# Fitting a nanobody to a ribonuclease P protein

How do you hold on to a surface where flexible, charged side chains lie among aromatic rings and exposed backbone? Covering any polar group costs it water, so a binder has to offer something in return. That is the problem posed by our site on the ribonuclease P protein component from Katanobacteria.

Here is the target: MLKKQNRLSTKYEFARTKRFGTKYNAAFFYLYCLAPPKYTGPTRLGFVSTANFDKSAVKRNRAKRVLREVFRINFGRIKSGYWAAVYPKPAIKDVKYEDVNTDFNKVLSRLPFAK

And here is the starting nanobody: QVQLQESGGGLVQTGGSLRLSCKASGRGYRILSMAWSRQAPGKQREFVASIFLSTGSTYYSGSVKGRFTVSRDNAKETVYLQMNDLKPEDSAVYYCAADVGDPNNPNSPIEYYWGRGTQVTVSS

Predicted starting complex, target first:
């Protein structure tokens, strides 16, 4: 589990990230990523799943859990100074953790917070 | 709104080939990627393949890698699934799905659309 300092948690953080961040699209997820002005703190990640993704809370929670684990395991490859909000795509329901981790590895070099 | 129409399904013998098509239509959309999933009776739906329309980048499930090829024709907003060396376990309803963005607002949430599916039956 990511430490509290690495969690995007407030309405303000999410709103700024979605409004001013840049959207990046992967096969099984998409994300908004923002380098907030004057922010020098640790990178903060938020994982979001809504009823539009799936009406089942079980499926929403599984999708978030898979994404949290992928980003947690790869956190050492991510720079500080960013806010990111991560959303599952419906196809994530049809794949295993390993597929999502492979997807992350394919897109990492295009993300602004890659080391 | 986006509508997706699959075609090209049918009956084929083991070892044979089929080519599925998925055509998108509608107004006020930008398709970002398209994907194929399949569902056999009594089983969970499983991912087959996907392609990003801007880059042509693809991803395949392990069960079809090397046998299936996904491709695109951006001018026709159509994606194809070429299925070679078909096996009875490939028999399923094949669904097309699309990830769509708003061409006027690049930061809008991605929306998802599904087709009605096309049946593929592989006989022994």
């Amino acid at each position: 589990m990511l430490k509290k300092q690495n969690r995007l948690s407030t309405k303000y953080e999410f709103a700024r990230t979605k409004r001013f961040g840049t959207k990046y699209n992967a096969a099984f997820f998409y994300l908004y990523c923002l380098a907030p002005p004057k922010y020098t703190g640790p990178t903060r990640l938020g994982f979001v799943s809504t009823a539009n993704f799936d009406k089942s809370a079980v499926k929403r929670n599984r999708a978030k859990r898979v994404l949290r684990e992928v980003f947690r395991i790869n956190f050492g490859r991510i720079k500080s100074g960013y806010w990111a909000a991560v959303y599952p795509k419906p196809a994530i329901k049809d794949v295993k953790y390993e597929d999502v981790n492979t997807d992350f590895n394919k897109v990492l070099s295009r993300l602004p917070f890659a080391k | 709104q986006v509508q997706l129409q699959e075609s090209g399904g049918g009956l084929v013998q083991t070892g044979g080939s089929l080519r599925l098509s998925c055509k998108a239509s509608g107004r006020g959309y930008r398709i970002l990627s398209m994907a194929w999933s399949r569902q056999a009776p009594g089983k969970q739906r499983e991912f087959v393949a996907s392609i990003f329309l801007s880059t042509g980048s693809t991803y395949y499930s392990g069960s079809v890698k090397g046998r299936f090829t996904v491709s695109r024709d951006n001018a026709k907003e159509t994606v194809y699934l070429q299925m070679n060396d078909l096996k009875p376990e490939d028999s399923a309803v094949y669904y097309c799905a699309a990830d769509v963005g708003d061409p006027n607002n690049p930061n809008s949430p991605i929306e998802y659309y599904w087709g009605r599916g096309t049946q593929v039956t592989v006989s022994s």

Numbering runs sequentially along each chain and follows no antibody scheme. Every structure and binding effect here is a computed estimate that only experiments could confirm.

At the outset, the binder's CDR3 lies along target strand residues K23, Y30 and Y32 and reaches K89. CDR2 meets the target's N25 to F28 stretch and a nearby helix, while framework residues S37, R45 and F47 gather around target D94. Each variant is built on the running best and compared with it.

## D99W

We begin in CDR3, where the binder's D99 rests against target K89 and forms a salt bridge with it. The change puts tryptophan there.

Predicted affinity falls steeply, and the variant has no dependable pose from which to read contacts. The likely cost is the lysine's negative partner, perhaps compounded by the bulk of the ring. We keep the starting design.

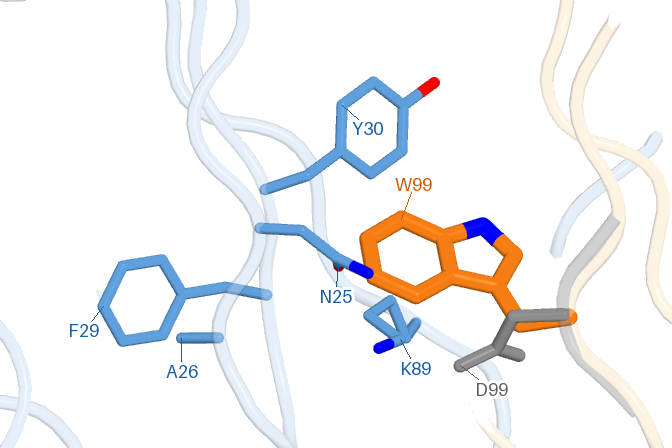
D99W laid onto the earlier pose near target N25, Y30 and K89, with the old side chain gray, the new one orange and target residues blue. In every panel, a dashed line is a polar contact in that particular model; the text goes by what most predictions agree on, which may be fewer bonds.

## L53W

Now we try tryptophan in CDR2, replacing L53, which has no lasting contact with the target.

Predicted affinity rises. The tryptophan makes no lasting contact either, so the interface does not explain the gain, though an effect on the loop's shape is possible. L53W enters the running best.

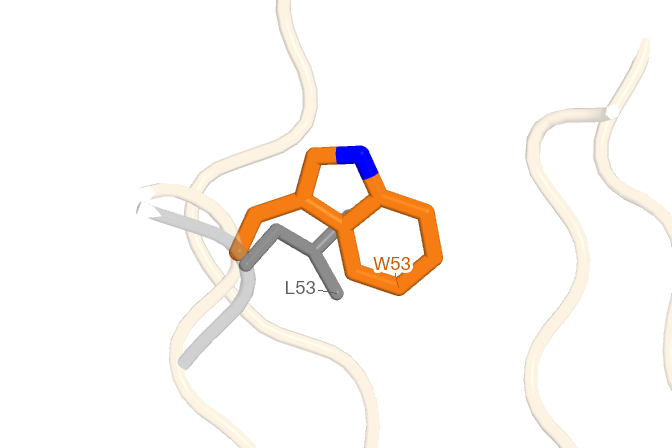
L53W, with no target residue close enough to draw.

## S108W

The binder's S108, in CDR3, makes backbone hydrogen bonds with target K23 and Y32. It too becomes tryptophan.

The result is a large fall in predicted affinity, with no reliable pose. Backbone bonds need the chains to approach closely, and a large side chain may prevent that. We keep serine.

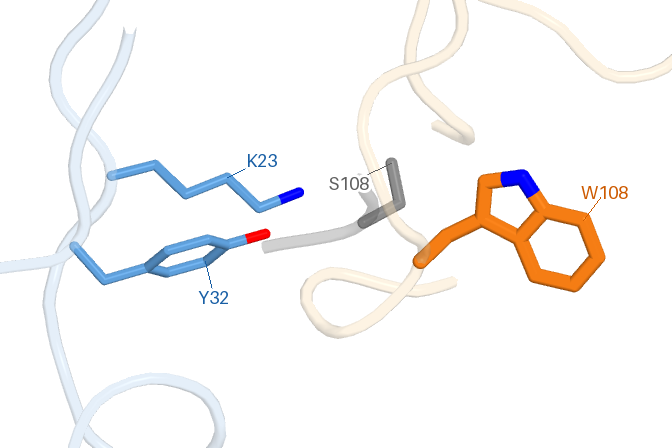
S108W beside target K23 and Y32.

## S33N and F52Y

Here are two changes together. The binder's S33, in CDR1, only grazes target K89, while its F52, in CDR2, lies against target N25, A26 and A27.

Predicted affinity drops sharply, and the binder's placement becomes uncertain. Tyrosine's hydroxyl may be awkward on that alanine-rich patch, or asparagine may crowd the lysine. We cannot separate the two, and neither is kept.

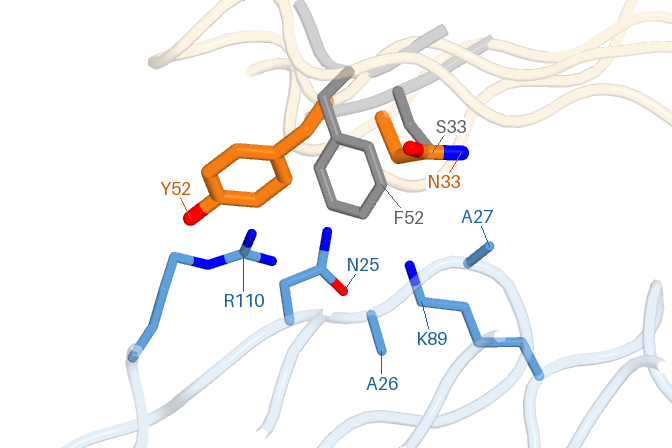
F52Y and S33N with target N25, A26, A27, K89 and R110.

## S33R and D99P

Both of these binder positions face target K89, S33 with its light touch and D99 with its salt bridge.

Together the changes bring a steep fall in predicted affinity and no trustworthy pose. The pair removes a negative charge and adds a positive one near a lysine, which is plausibly unfavorable, and proline could also distort CDR3. The running best stands.

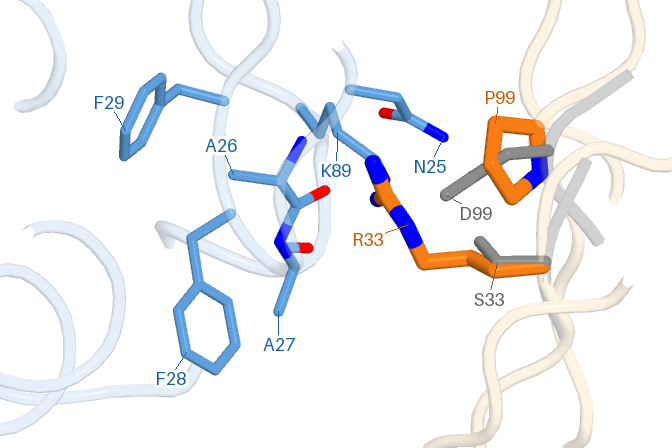
S33R and D99P laid onto the earlier pose, near target N25 to F29 and K89.

## S108D and Y112M

We return to the binder's S108, whose backbone bonds to target K23 and Y32. We also change CDR3 residue Y112, whose ring sits against target K89 and P90.

Predicted affinity falls a long way, and no clear pose emerges. Aspartate might disturb the close backbone approach, while methionine gives up a flat ring. Either could be responsible, and both are dropped.

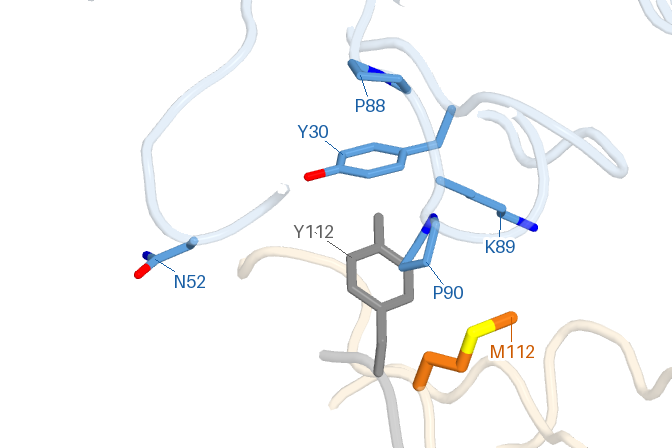
Y112M near target Y30, P88, K89 and P90.

## Y59L and Y112P

In the running best, CDR2 residue Y59 nestles against target F28, T102 and K106 and hydrogen-bonds to the backbone of the target's own D99. It becomes leucine, while binder Y112, against target K89 and P90, becomes proline.

Down goes predicted affinity, by a wide margin, leaving no credible pose. Leucine cannot supply a side-chain hydrogen bond and proline constrains the backbone, so we have suspects at both positions. The tyrosines stay.

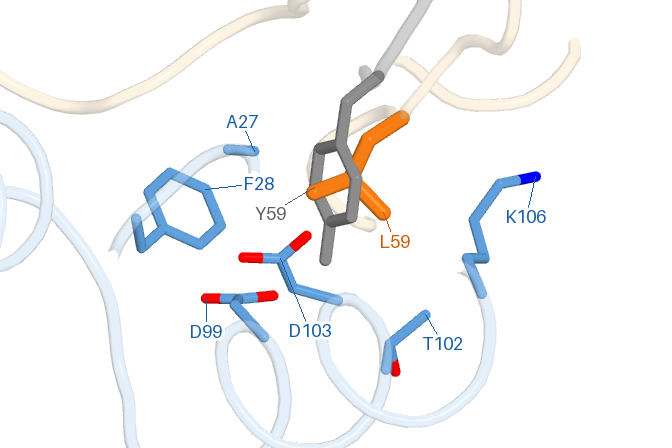
Y59L among target F28, D99, T102 and K106.

## Y59N and N107F

This time asparagine replaces binder Y59 at the target's F28 and neighboring helix. In CDR3, phenylalanine replaces N107, which hydrogen-bonds to the backbone of target G21 and meets Y32 through packing and a backbone bond.

The variant suffers a large fall in predicted affinity and cannot be placed with confidence. One change sacrifices a broad packing surface and the other a hydrogen-bonding amide, and both losses may matter. Neither goes forward.

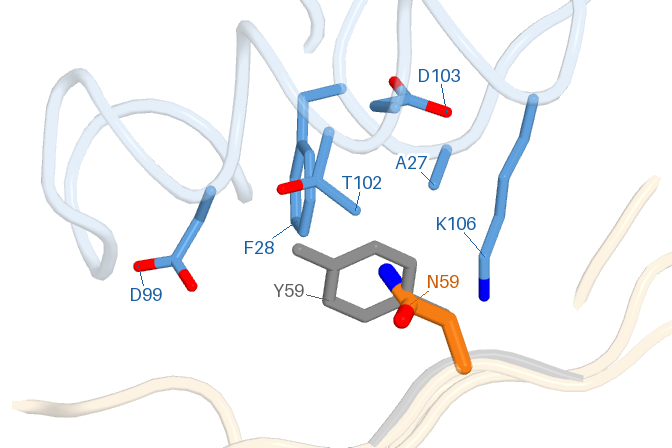
Y59N laid onto the earlier pose, near target F28, D99, T102 and K106.

## F52G

What happens if the binder's F52, which covers target N25, A26 and A27, loses its side chain altogether?

Predicted affinity falls heavily, and the pose is unresolved. Glycine probably leaves the patch uncovered, and it may loosen CDR2 as well. Phenylalanine remains in the running best.

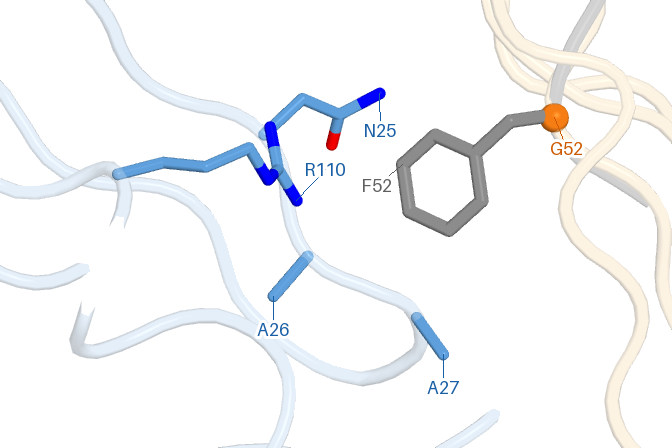
F52G laid onto the earlier pose, beside target N25, A26 and A27.

## Y59H

Now binder Y59 changes alone. Histidine takes over from the ring that touches target F28, T102 and K106 and bonds to the backbone of target D99.

We see a steep fall in predicted affinity, with no dependable pose. Histidine is aromatic and can form hydrogen bonds, but it is shorter and more polar. I infer that tyrosine's reach and packing surface matter here, and we keep it.

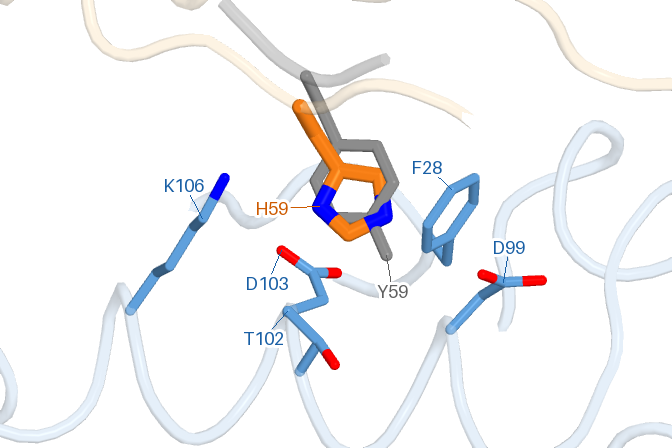
Y59H with target F28, D99, T102, D103 and K106.

## S33N and Y112V

Asparagine again replaces binder S33, which brushes target K89. Its companion change puts valine in place of Y112, which lies on target K89 and P90.

Predicted affinity is far lower, and the binding arrangement is uncertain. Valine may be too short to cover that surface, although S33N could share the blame. We retain neither.

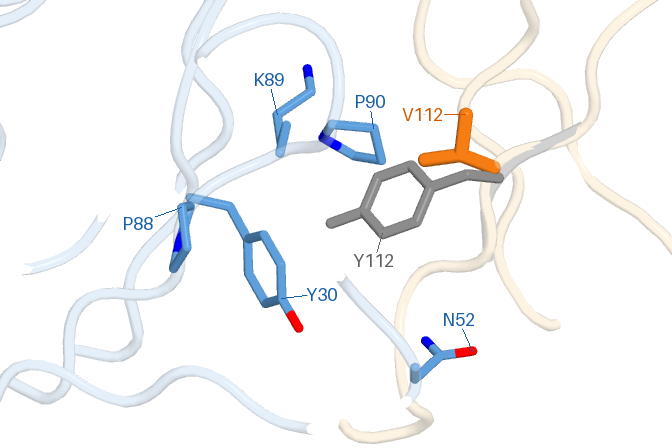
Y112V laid onto the earlier pose, near target P88, K89 and P90.

## N107Y and P109F

This variant puts two rings into CDR3. One replaces N107, the partner of target G21 and Y32, and the other replaces P109, which only skims target Y30 and Y32.

A large fall in predicted affinity follows, without a reliable pose. The added bulk may push the loop off the target's strands, and losing proline may alter its shape. The running best is unchanged.

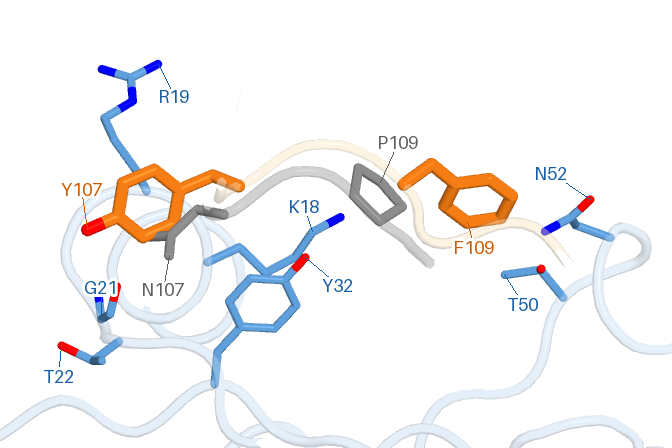
N107Y and P109F laid onto the earlier pose, near target K18, R19, G21 and Y32.

## Y112N

Here binder Y112 changes by itself, exchanging the ring on target K89 and P90 for a small amide.

Predicted affinity drops steeply, and no convincing pose remains. With no second change involved, we can assign the loss to this position. Tyrosine probably offers proline and the lysine's hydrocarbon stem a face that asparagine lacks, and it stays.

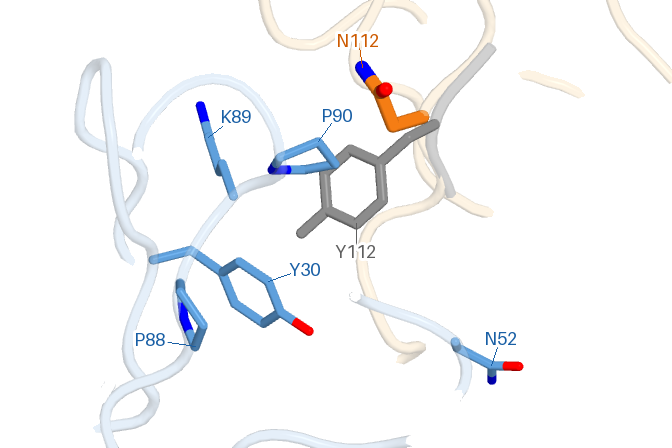
Y112N beside target P88, K89 and P90.

## Y112E

Suppose the same binder tyrosine, lying against target K89 and P90, becomes a negatively charged glutamate.

Again predicted affinity falls sharply, with the pose in doubt. Any attraction to the lysine seems unable to make up for the lost ring, so the change is set aside.

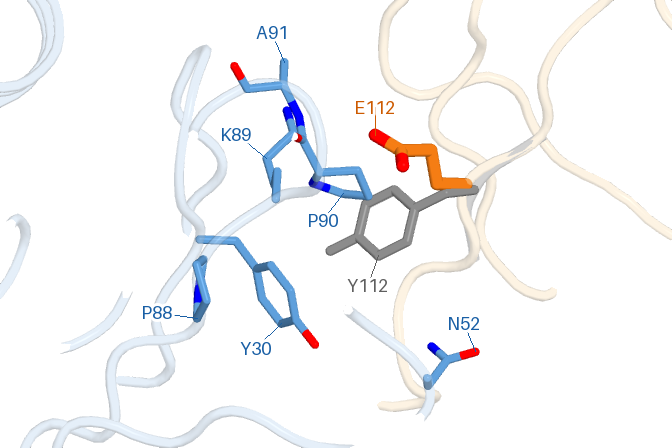
Y112E laid onto the earlier pose, near target K89, P90 and A91.

## Y59A and Y112W

One binder tyrosine shrinks and the other grows. Y59, against target F28 and the helix, becomes alanine, and Y112, against target K89 and P90, becomes tryptophan.

For this pair, predicted affinity falls greatly and no pose can be trusted. Stripping the ring from position 59 could be enough to explain that, so we learn little about tryptophan at 112. Both changes are discarded.

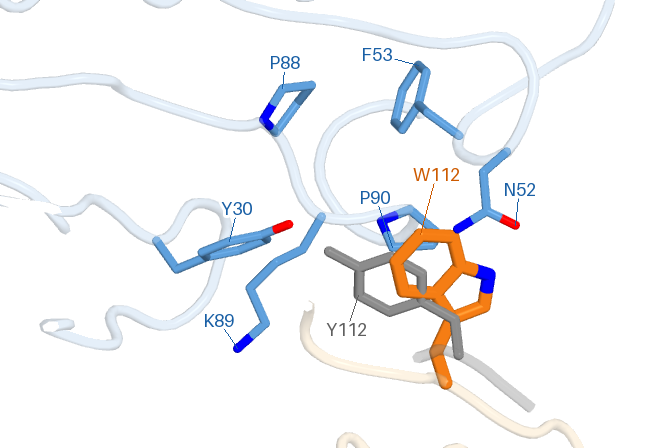
Y112W near target Y30, P88, K89 and P90.

## Y59K and Y112L

At the same two binder positions, lysine replaces the tyrosine beside target F28, T102 and K106, and leucine replaces the one on target K89 and P90.

Predicted affinity takes another large fall, and the placement is unclear. Lysine could reach toward the target's aspartates, but it also approaches target K106, and neither newcomer has a flat face. Lost ring packing is a plausible common cause, and we keep the tyrosines.

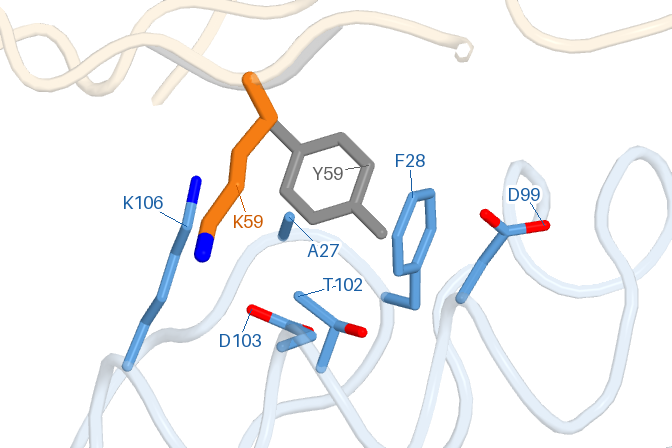
Y59K laid onto the earlier pose, near target F28, D99, D103 and K106.

## F52W

Back at target N25, A26 and A27, the binder's F52 gives way to a larger ring.

Predicted affinity falls steeply, with no secure pose. Since glycine also fares badly, this spot may need nonpolar cover within a limited space. Tryptophan is not carried forward.

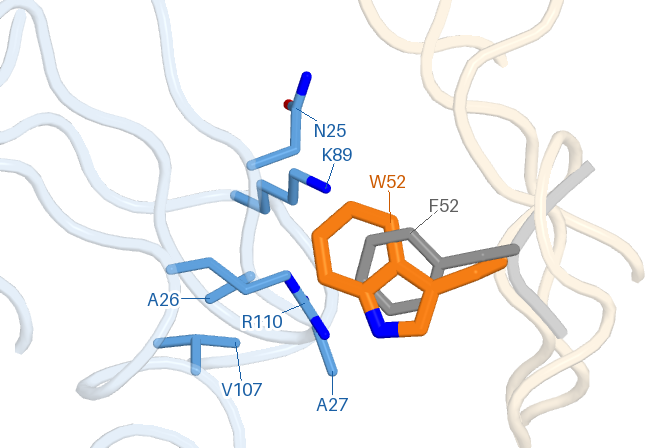
F52W with target N25, A26, A27, K89 and R110.

## F52L and I110L

Leucine now goes into two binder positions. It replaces F52, against target N25, A26 and A27, and CDR3 residue I110, which in the running best packs against target Y30.

Predicted affinity rises substantially. L52 still covers target N25 and A26, though no longer A27, and L110 touches target K23 and K89 as well as Y30. Elsewhere, binder S33 gains a hydrogen bond to target K89, and binder N107 gains one to the backbone of target R19. Framework R45 stops packing against target D94.

A more compact side chain at 52 may let the binder settle closer, which would fit the results for tyrosine and tryptophan while preserving the cover that glycine lacks. Leucine also branches farther from the backbone than isoleucine, which may help position 110 reach the lysine stems. We cannot credit either change alone, and both join the running best.

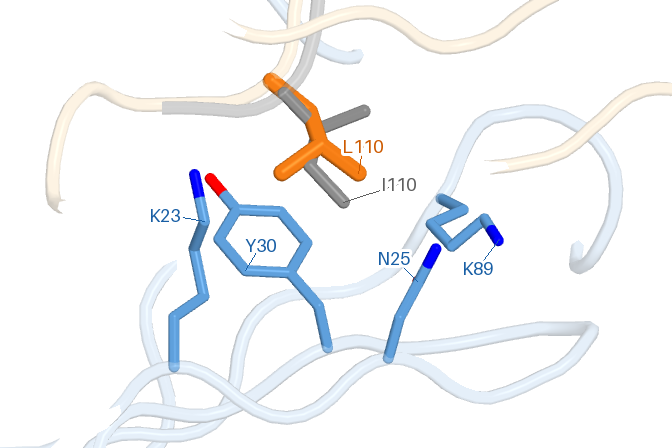
I110L among target K23, N25, Y30 and K89.

## S54D and N105D

Aspartate replaces the binder's S54 in CDR2 and N105 in CDR3. Neither original residue has a persistent contact with the target.

Predicted affinity rises with this pair, yet neither aspartate finds a persistent partner. Contacts do not account for the gain. Longer-range attraction to a target rich in lysine and arginine is one possibility, and both changes are kept.

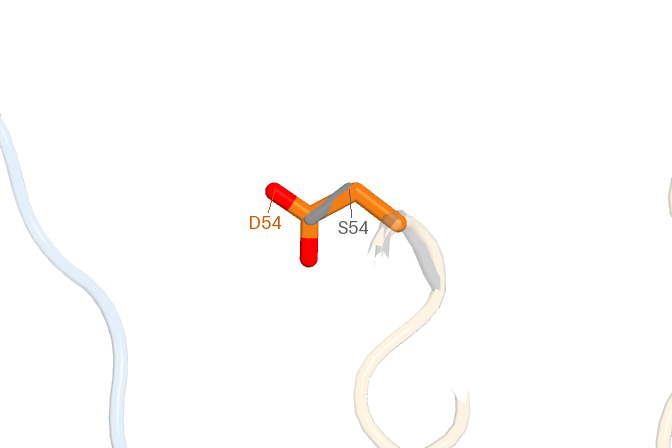
S54D, with no target residue near enough to show.

## What this target wants

The best design overall carries F52L, L53W, S54D, N105D and I110L. Its predicted affinity is far above that of the start, and its interface is modelled with confidence.

Its sequence is: QVQLQESGGGLVQTGGSLRLSCKASGRGYRILSMAWSRQAPGKQREFVASILWDTGSTYYSGSVKGRFTVSRDNAKETVYLQMNDLKPEDSAVYYCAADVGDPNDPNSPLEYYWGRGTQVTVSS

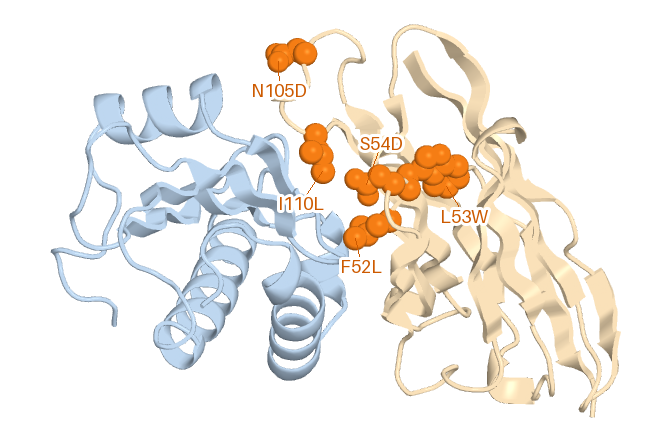
The whole final complex, with the target pale blue, the binder pale orange and side chains that differ from the start as orange spheres.

The predictions favor keeping both binder tyrosines: Y59, which spans target F28 and the helix from D99 to K106, and Y112, on target K89 and P90. They also favor a negative charge at binder position 99 to pair with target K89, with binder S33 adding a hydrogen bond to that lysine.

Along CDR3, they favor small polar residues. Binder N107 bonds to the backbone of target K18, R19 and G21, and S108 makes backbone bonds with target K23 and Y32. Medium-sized nonpolar side chains are favored as a pair, with binder L52 on target N25 and A26 and binder L110 among target K23, Y30 and K89. Framework F47 adds packing on target F28, A91 and V95, though it is never varied. Outside the steady contacts, binder W53 and the D54 and D105 pair are favored for reasons that remain uncertain.

On the binder, the predictions argue against replacing either tyrosine, removing the acid at 99, putting bulk at 108, and making position 52 either tiny or larger than phenylalanine. Rings at 107 and 109 and larger residues at 33 also look risky, although that evidence comes only from paired changes.